The target is the RNA polymerase sigma-70 region 2 domain-containing protein from Sphingomonadaceae, possibly a single domain of it.

Target sequence: MPAQSAQSALPPLPHLPQRLEVTARRFAAMPREDAESAIDLQVAVAIREWRVSDATFWQRVKFRSRMIRTATSHRSSTARKE

Starting nanobody, numbered sequentially along the chain: DVQLVESGGGLVHPGGSLRLSCAASGRVLYVKLLGWFRQAPGKDREFVAAIHVEINSYYYADSVQGRFTISRDNDKNSVYLQMNSLKPEDTAVYYCAANFDSDKKSDPDPTDYWGRGTQVTVSS

Backbone model:
Amino acid sequence: MPAQSAQSALPPLPHLPQRLEVTARRFAAMPREDAESAIDLQVAVAIREWRVSDATFWQRVKFRSRMIRTATSHRSSTARKE
Amino acid sequence: DVQLVESGGGLVHPGGSLRLSCAASGRVLYVKLLGWFRQAPGKDREFVAAIHVEINSYYYADSVQGRFTISRDNDKNSVYLQMNSLKPEDTAVYYCAANFDSDKKSDPDPTDYWGRGTQVTVSS
Repeated sequence: MPAQSAQSALPPLPHLPQRLEVTARRFAAMPREDAESAIDLQVAVAIREWRVSDATFWQRVKFRSRMIRTATSHRSSTARKE
Repeated sequence: DVQLVESGGGLVHPGGSLRLSCAASGRVLYVKLLGWFRQAPGKDREFVAAIHVEINSYYYADSVQGRFTISRDNDKNSVYLQMNSLKPEDTAVYYCAANFDSDKKSDPDPTDYWGRGTQVTVSS
């Protein structure tokens, strides 16, 4: 199906594809152990099929999701009691 | 120009062991994936084992888990497959596979290399 991009007002981010960032944010919202187990499975499946670009994508999702969590956890820890 | 050359195949009895080697000829810049596949006559090519070099993670097909060990030698650009407790079902041509970065662009295209294969026969 054709993309619904008739009114794109902003350019994509130059460093991260939109697919990577959206996916990483979704995994960062899950409990870390569940998210990383699911991502690790995707990496393993891609490697088993020798789909190198997919394995790289999932590895980047894992790394980016950790970065998003660290930013969120940092804000939470600054609000904890003394 | 990179070429992969497998060695170490042969004929062995069930329960025996073999060690396969794969050497890269030529200059290798950045290695991402190293692995082994196999193909028995009349069957599709089957994944055996791989190392994801960047995250140092190891992957095995269920049929070889616990019996085969993949390893690499950083200094020699070599990958190995130690095969123990061999079964007749392991009989196949074994292929070395590698994915190298051949370009330092920020989004390089991956380049896959395959060896010509080495025969492993497990028979009584």

All structures and binding effects described here are computed predictions, not laboratory measurements.

## Round 1: Y59L and A97F

The binder swaps Y59L in CDR2 and A97F in CDR3 come out far behind the starting design in the prediction. Originally, Y59 rests on target A44 and I47, and A97 on target W50; afterwards, the nanobody has no reliable placement. Phenylalanine may crowd the tryptophan, but either swap could be responsible.

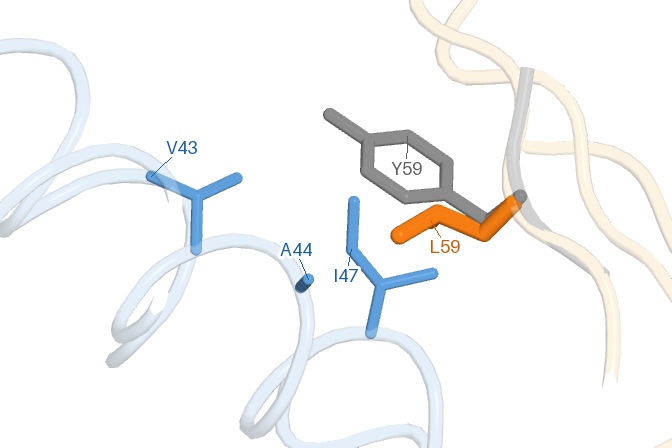
Y59L is overlaid on the earlier pose, with the old side chain gray, the new one orange, and target V43, A44 and I47 blue. Throughout, dashed lines are the polar contacts of just the one model drawn; the text follows the consensus of the predictions, so the two can differ.

## Round 2: Y59R and P110I

Pairing Y59R with the CDR3 swap P110I underperforms badly in silico. Binder P110 only grazes target S53, whereas Y59 covers target A44 and I47, a nonpolar patch that may suit charged arginine poorly. No dependable pose emerges to check this, and the starting design stays.

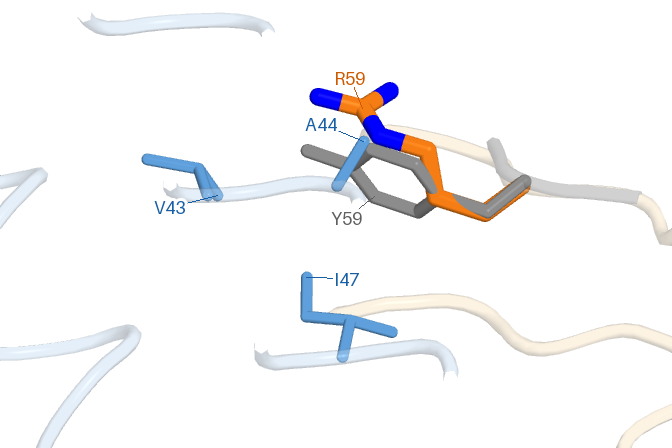
Y59R is overlaid on the earlier pose beside target V43, A44 and I47.

## Round 3: D112L

On its own, D112L in CDR3 comes out behind in the prediction and is dropped. The aspartate hydrogen-bonds to target W50, which a leucine side chain cannot do, and the variant's placement is uncertain. A polar partner for the tryptophan seems more useful here than added hydrophobic surface.

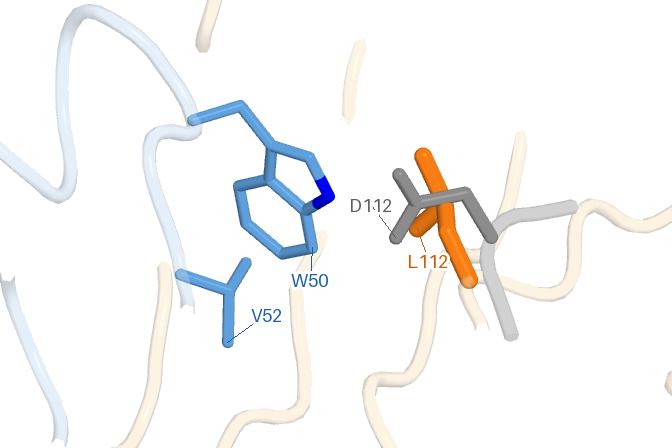
D112L is shown with target W50 and V52.

## Round 4: Y59P

Y59P outperforms the starting design in silico and is carried forward. Where tyrosine lies against target A44 and I47, proline meets I47 and R48. Elsewhere, binder F47 and A50 gain contact with target W50, and binder I55 with target V43. The compact ring may let the surrounding surfaces settle closer together.

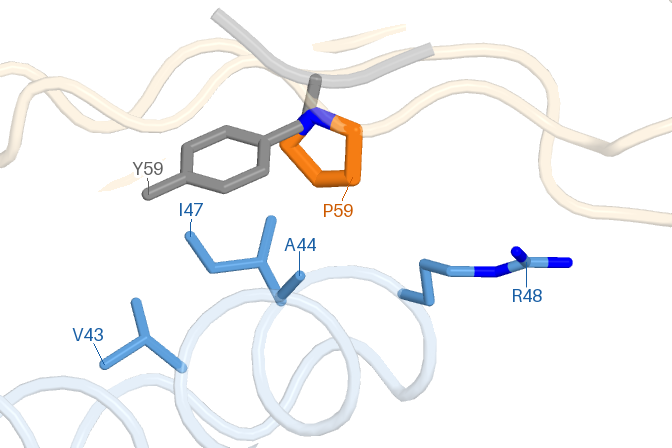
Y59P is shown with target V43, A44, I47 and R48.

## Round 5: G35T

With G35T in CDR1, the prediction falls far behind the best design so far. The glycine lies at the edge of contact with target W50, and the threonine variant finds no convincing pose. A branched side chain probably takes up room that the tryptophan needs.

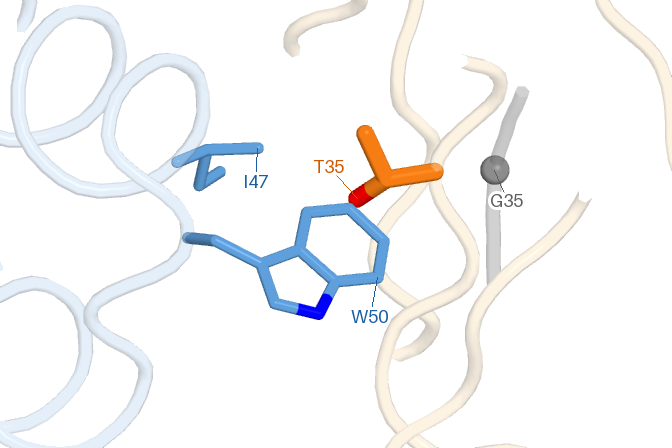
G35T is overlaid on the earlier pose near target I47 and W50.

## Round 6: L33Q, L34M and F100W

L33Q and L34M in CDR1, together with F100W in CDR3, underperform by a wide margin in silico. Glutamine keeps L33's contacts with target W50 and V52 but loses I47. Binder residue 34 still only brushes target W50, while residue 100 gives up a faint contact with target V52.

The pose shifts, separating binder K32 from target V52 and binder A50 from target W50, and breaking the salt bridge from binder D62 to target R48. Polarity at position 33 is a plausible cause, though it is not isolated.

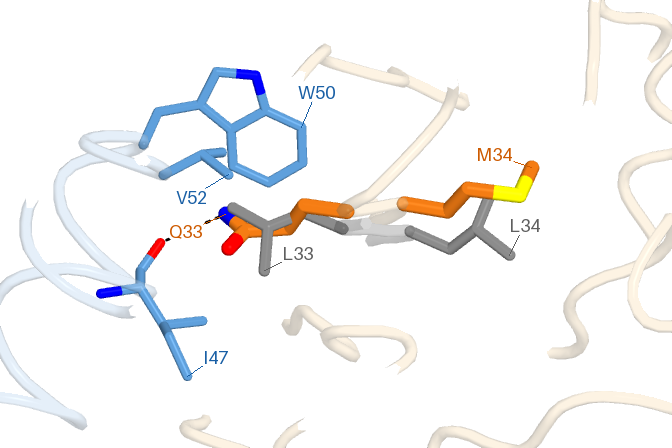
L33Q and L34M are shown with target I47, W50 and V52.

## Round 7: S57I and N99K

S57I in CDR2 and N99K in CDR3 come out ahead in the prediction, and both are kept. Serine only skims target V43, A44 and I47, whereas the larger isoleucine sits against D40, V43 and A44. Lysine retains asparagine's contacts with target W50 and V52 and adds a hydrogen bond to the W50 backbone. Binder P59 also reaches target A44. The benefit could come from fuller packing, the new bond or both.

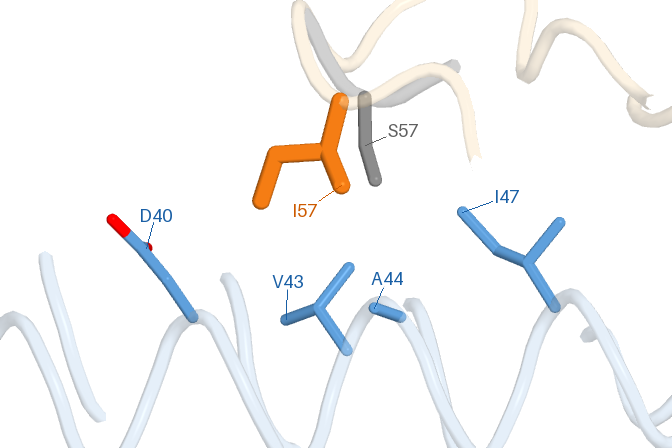
S57I is shown with target D40, V43, A44 and I47.

## Round 8: H52F, E54L and P59Y

The CDR2 swaps H52F, E54L and P59Y outperform the best design so far in silico and are adopted. Histidine makes only glancing contact with target I47, A55 and T56, while phenylalanine nestles against V43, I47 and A55. Leucine reaches target Q59, where glutamate has no steady partner. The restored tyrosine keeps target A44 and I47 but releases R48.

Binder F47 gains target I47, although binder I55 loses target V43 and A55, and binder I57 loses target D40. Better nonpolar coverage may outweigh these losses, but the round does not show that tyrosine itself beats proline.

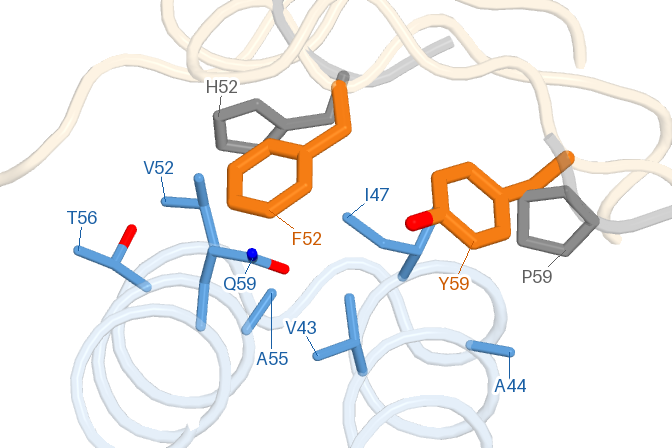
H52F and P59Y are shown with target V43, A44, I47, V52, A55, T56 and Q59.

## Round 9: G35D, K99D and D112T

Combining G35D, K99D and D112T puts the design far behind in the prediction. Beforehand, binder K99 lies along target W50 and V52, with G35 and D112 just touching W50; afterwards, no pose is trustworthy. Burying new carboxylates beside the tryptophan would probably be costly, though the swaps cannot be judged separately.

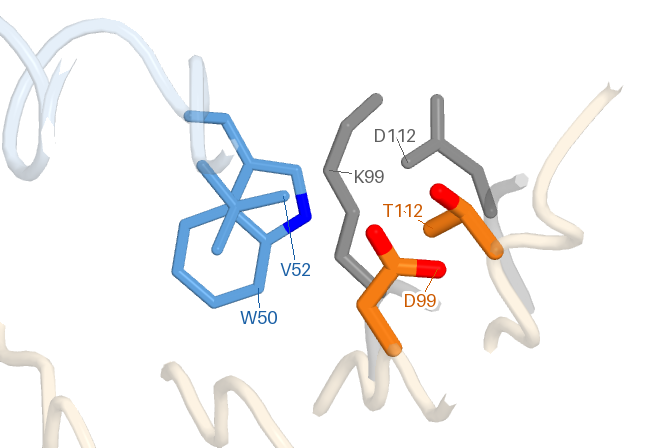
K99D and D112T are overlaid on the earlier pose beside target W50 and V52.

## Round 10: L33E and F52L

L33E with F52L underperforms heavily in silico. Binder L33 spans target I47, W50 and V52, and binder F52 covers target V43, I47 and A55. The variant cannot be placed with confidence, perhaps because it brings a charge into this hydrophobic cluster while removing an aromatic ring.

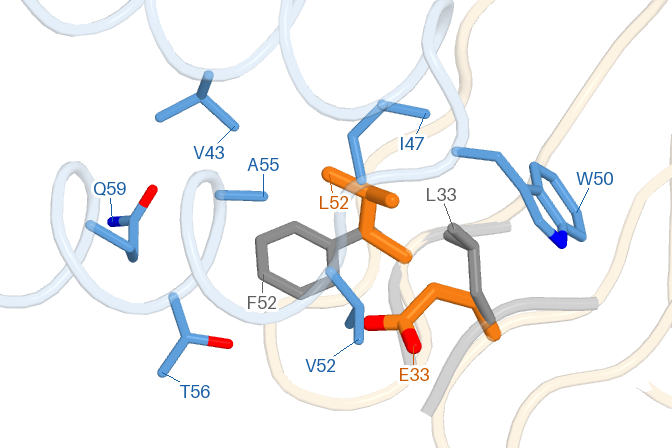
F52L and L33E are overlaid on the earlier pose among target residues including V43, I47, W50, V52 and A55.

## Round 11: G35E

The single swap G35E comes out far behind in the prediction. Glycine's light touch on target W50 gives way to an unresolved binding mode. Since neutral threonine also fares poorly here, lack of space is a simpler explanation than charge alone.

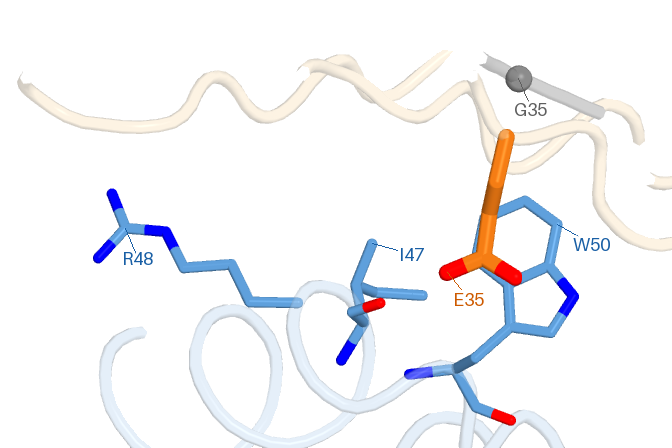
G35E is overlaid on the earlier pose near target I47, R48 and W50.

## Round 12: L33S, K99I and D112E

In silico, L33S, K99I and D112E together greatly underperform the best design so far. Binder L33 and K99 share target W50 and V52, with L33 also covering I47 and D112 grazing W50. The variant has no settled pose. Serine offers less nonpolar surface and isoleucine lacks lysine's amine, either of which could matter.

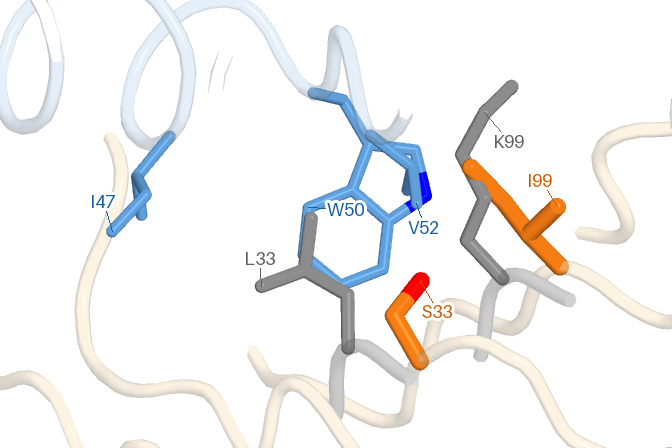
L33S and K99I are shown with target I47, W50 and V52.

## Round 13: L33F and I55L

L33F and the CDR2 swap I55L land far behind in the prediction. The contacts of L33 with target I47, W50 and V52, and of I55 with target Q59, give way to an uncertain placement. Both swaps preserve hydrophobicity, which suggests a problem of shape, possibly the bulk of phenylalanine.

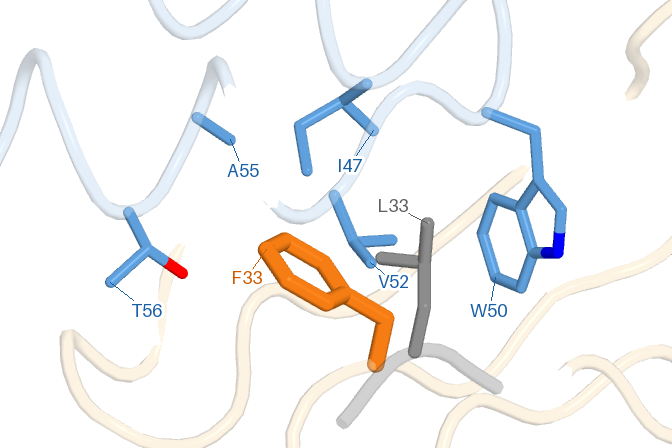
L33F is shown with target I47, W50, V52, A55 and T56.

## Round 14: V31I, I55V and P108D

V31I, I55V and P108D come out about level in the prediction and are not retained. Valine meets target Q59 as isoleucine does, so the shorter branched side chain appears sufficient. Binder positions 31 in CDR1 and 108 in CDR3 have no lasting target contact before or after.

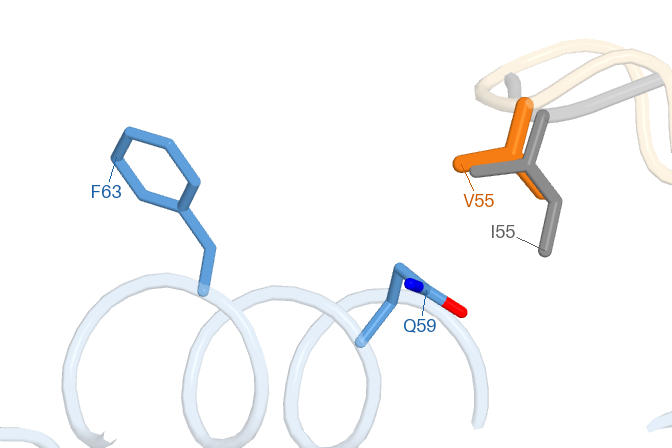
I55V is shown with target Q59 and F63.

## Round 15: Y58P and F100V

Y58P in CDR2 and F100V in CDR3 outperform the best design so far in silico, and both go forward. Neither position steadily touches the target in either design, and binder K32 loses its contact with target V52. The contacts do not explain this gain.

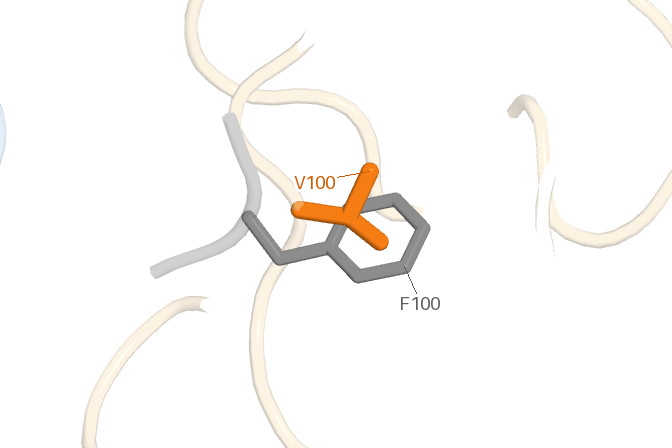
F100V is shown with no target residue close enough to draw.

## Round 16: L33E and Y59M

With L33E and Y59M, the design comes out far behind in the prediction. Binder L33 covers target I47, W50 and V52, and Y59 covers target V43, A44 and I47, but the variant lacks a credible pose. As in round 10, glutamate on a nonpolar surface is suspect, though again it has a companion swap.

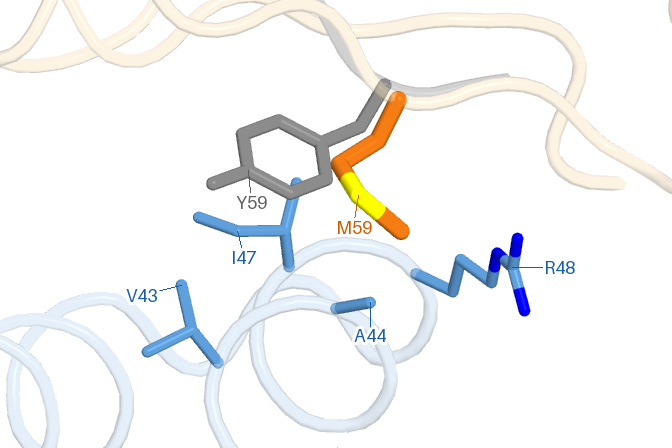
Y59M is overlaid on the earlier pose beside target V43, A44, I47 and R48.

## The final design

The best design overall comes from round 15 and is far ahead of the start in the prediction. It carries H52F, E54L, S57I, Y58P, N99K and F100V, with position 59 back at tyrosine.

Final sequence: DVQLVESGGGLVHPGGSLRLSCAASGRVLYVKLLGWFRQAPGKDREFVAAIFVLINIPYYADSVQGRFTISRDNDKNSVYLQMNSLKPEDTAVYYCAAKVDSDKKSDPDPTDYWGRGTQVTVSS

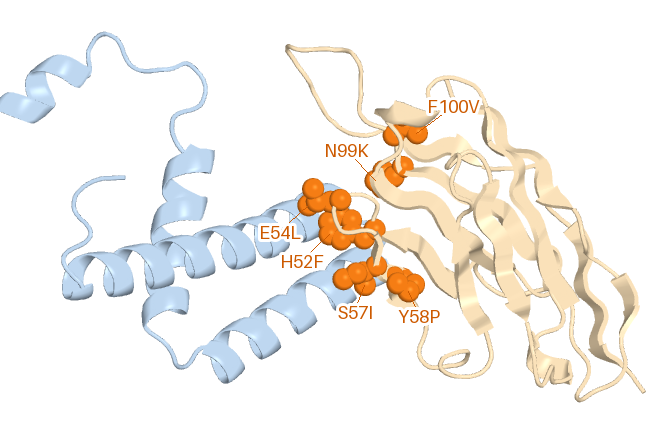
The final complex shows the target in pale blue, the binder in pale orange, and side chains that differ from the start as orange spheres.

## What this target wants

The predictions favor a close-fitting, mostly nonpolar pocket for the target's loop residue W50. Binder L33, F37, F47, A50 and A97 line it, while G35 appears to leave necessary room. Binder K99 and D112 supply hydrogen bonds to W50, and L33, K99 and P110 cover neighboring target V52.

Along the target's helices, the predictions favor hydrophobic side chains: binder F52 and Y59 around target V43 and I47, binder L54 and I55 against target Q59, and I55 also against target F63. Target R48 takes polar partners, forming a salt bridge with binder D62 and a hydrogen bond with the backbone of binder Y60.

The clearest things to avoid, each supported by single swaps, are added bulk at binder position 35 and leucine in place of D112. Keeping L33 also looks prudent, since every design that replaces it falls far behind in the prediction, although always with other swaps present.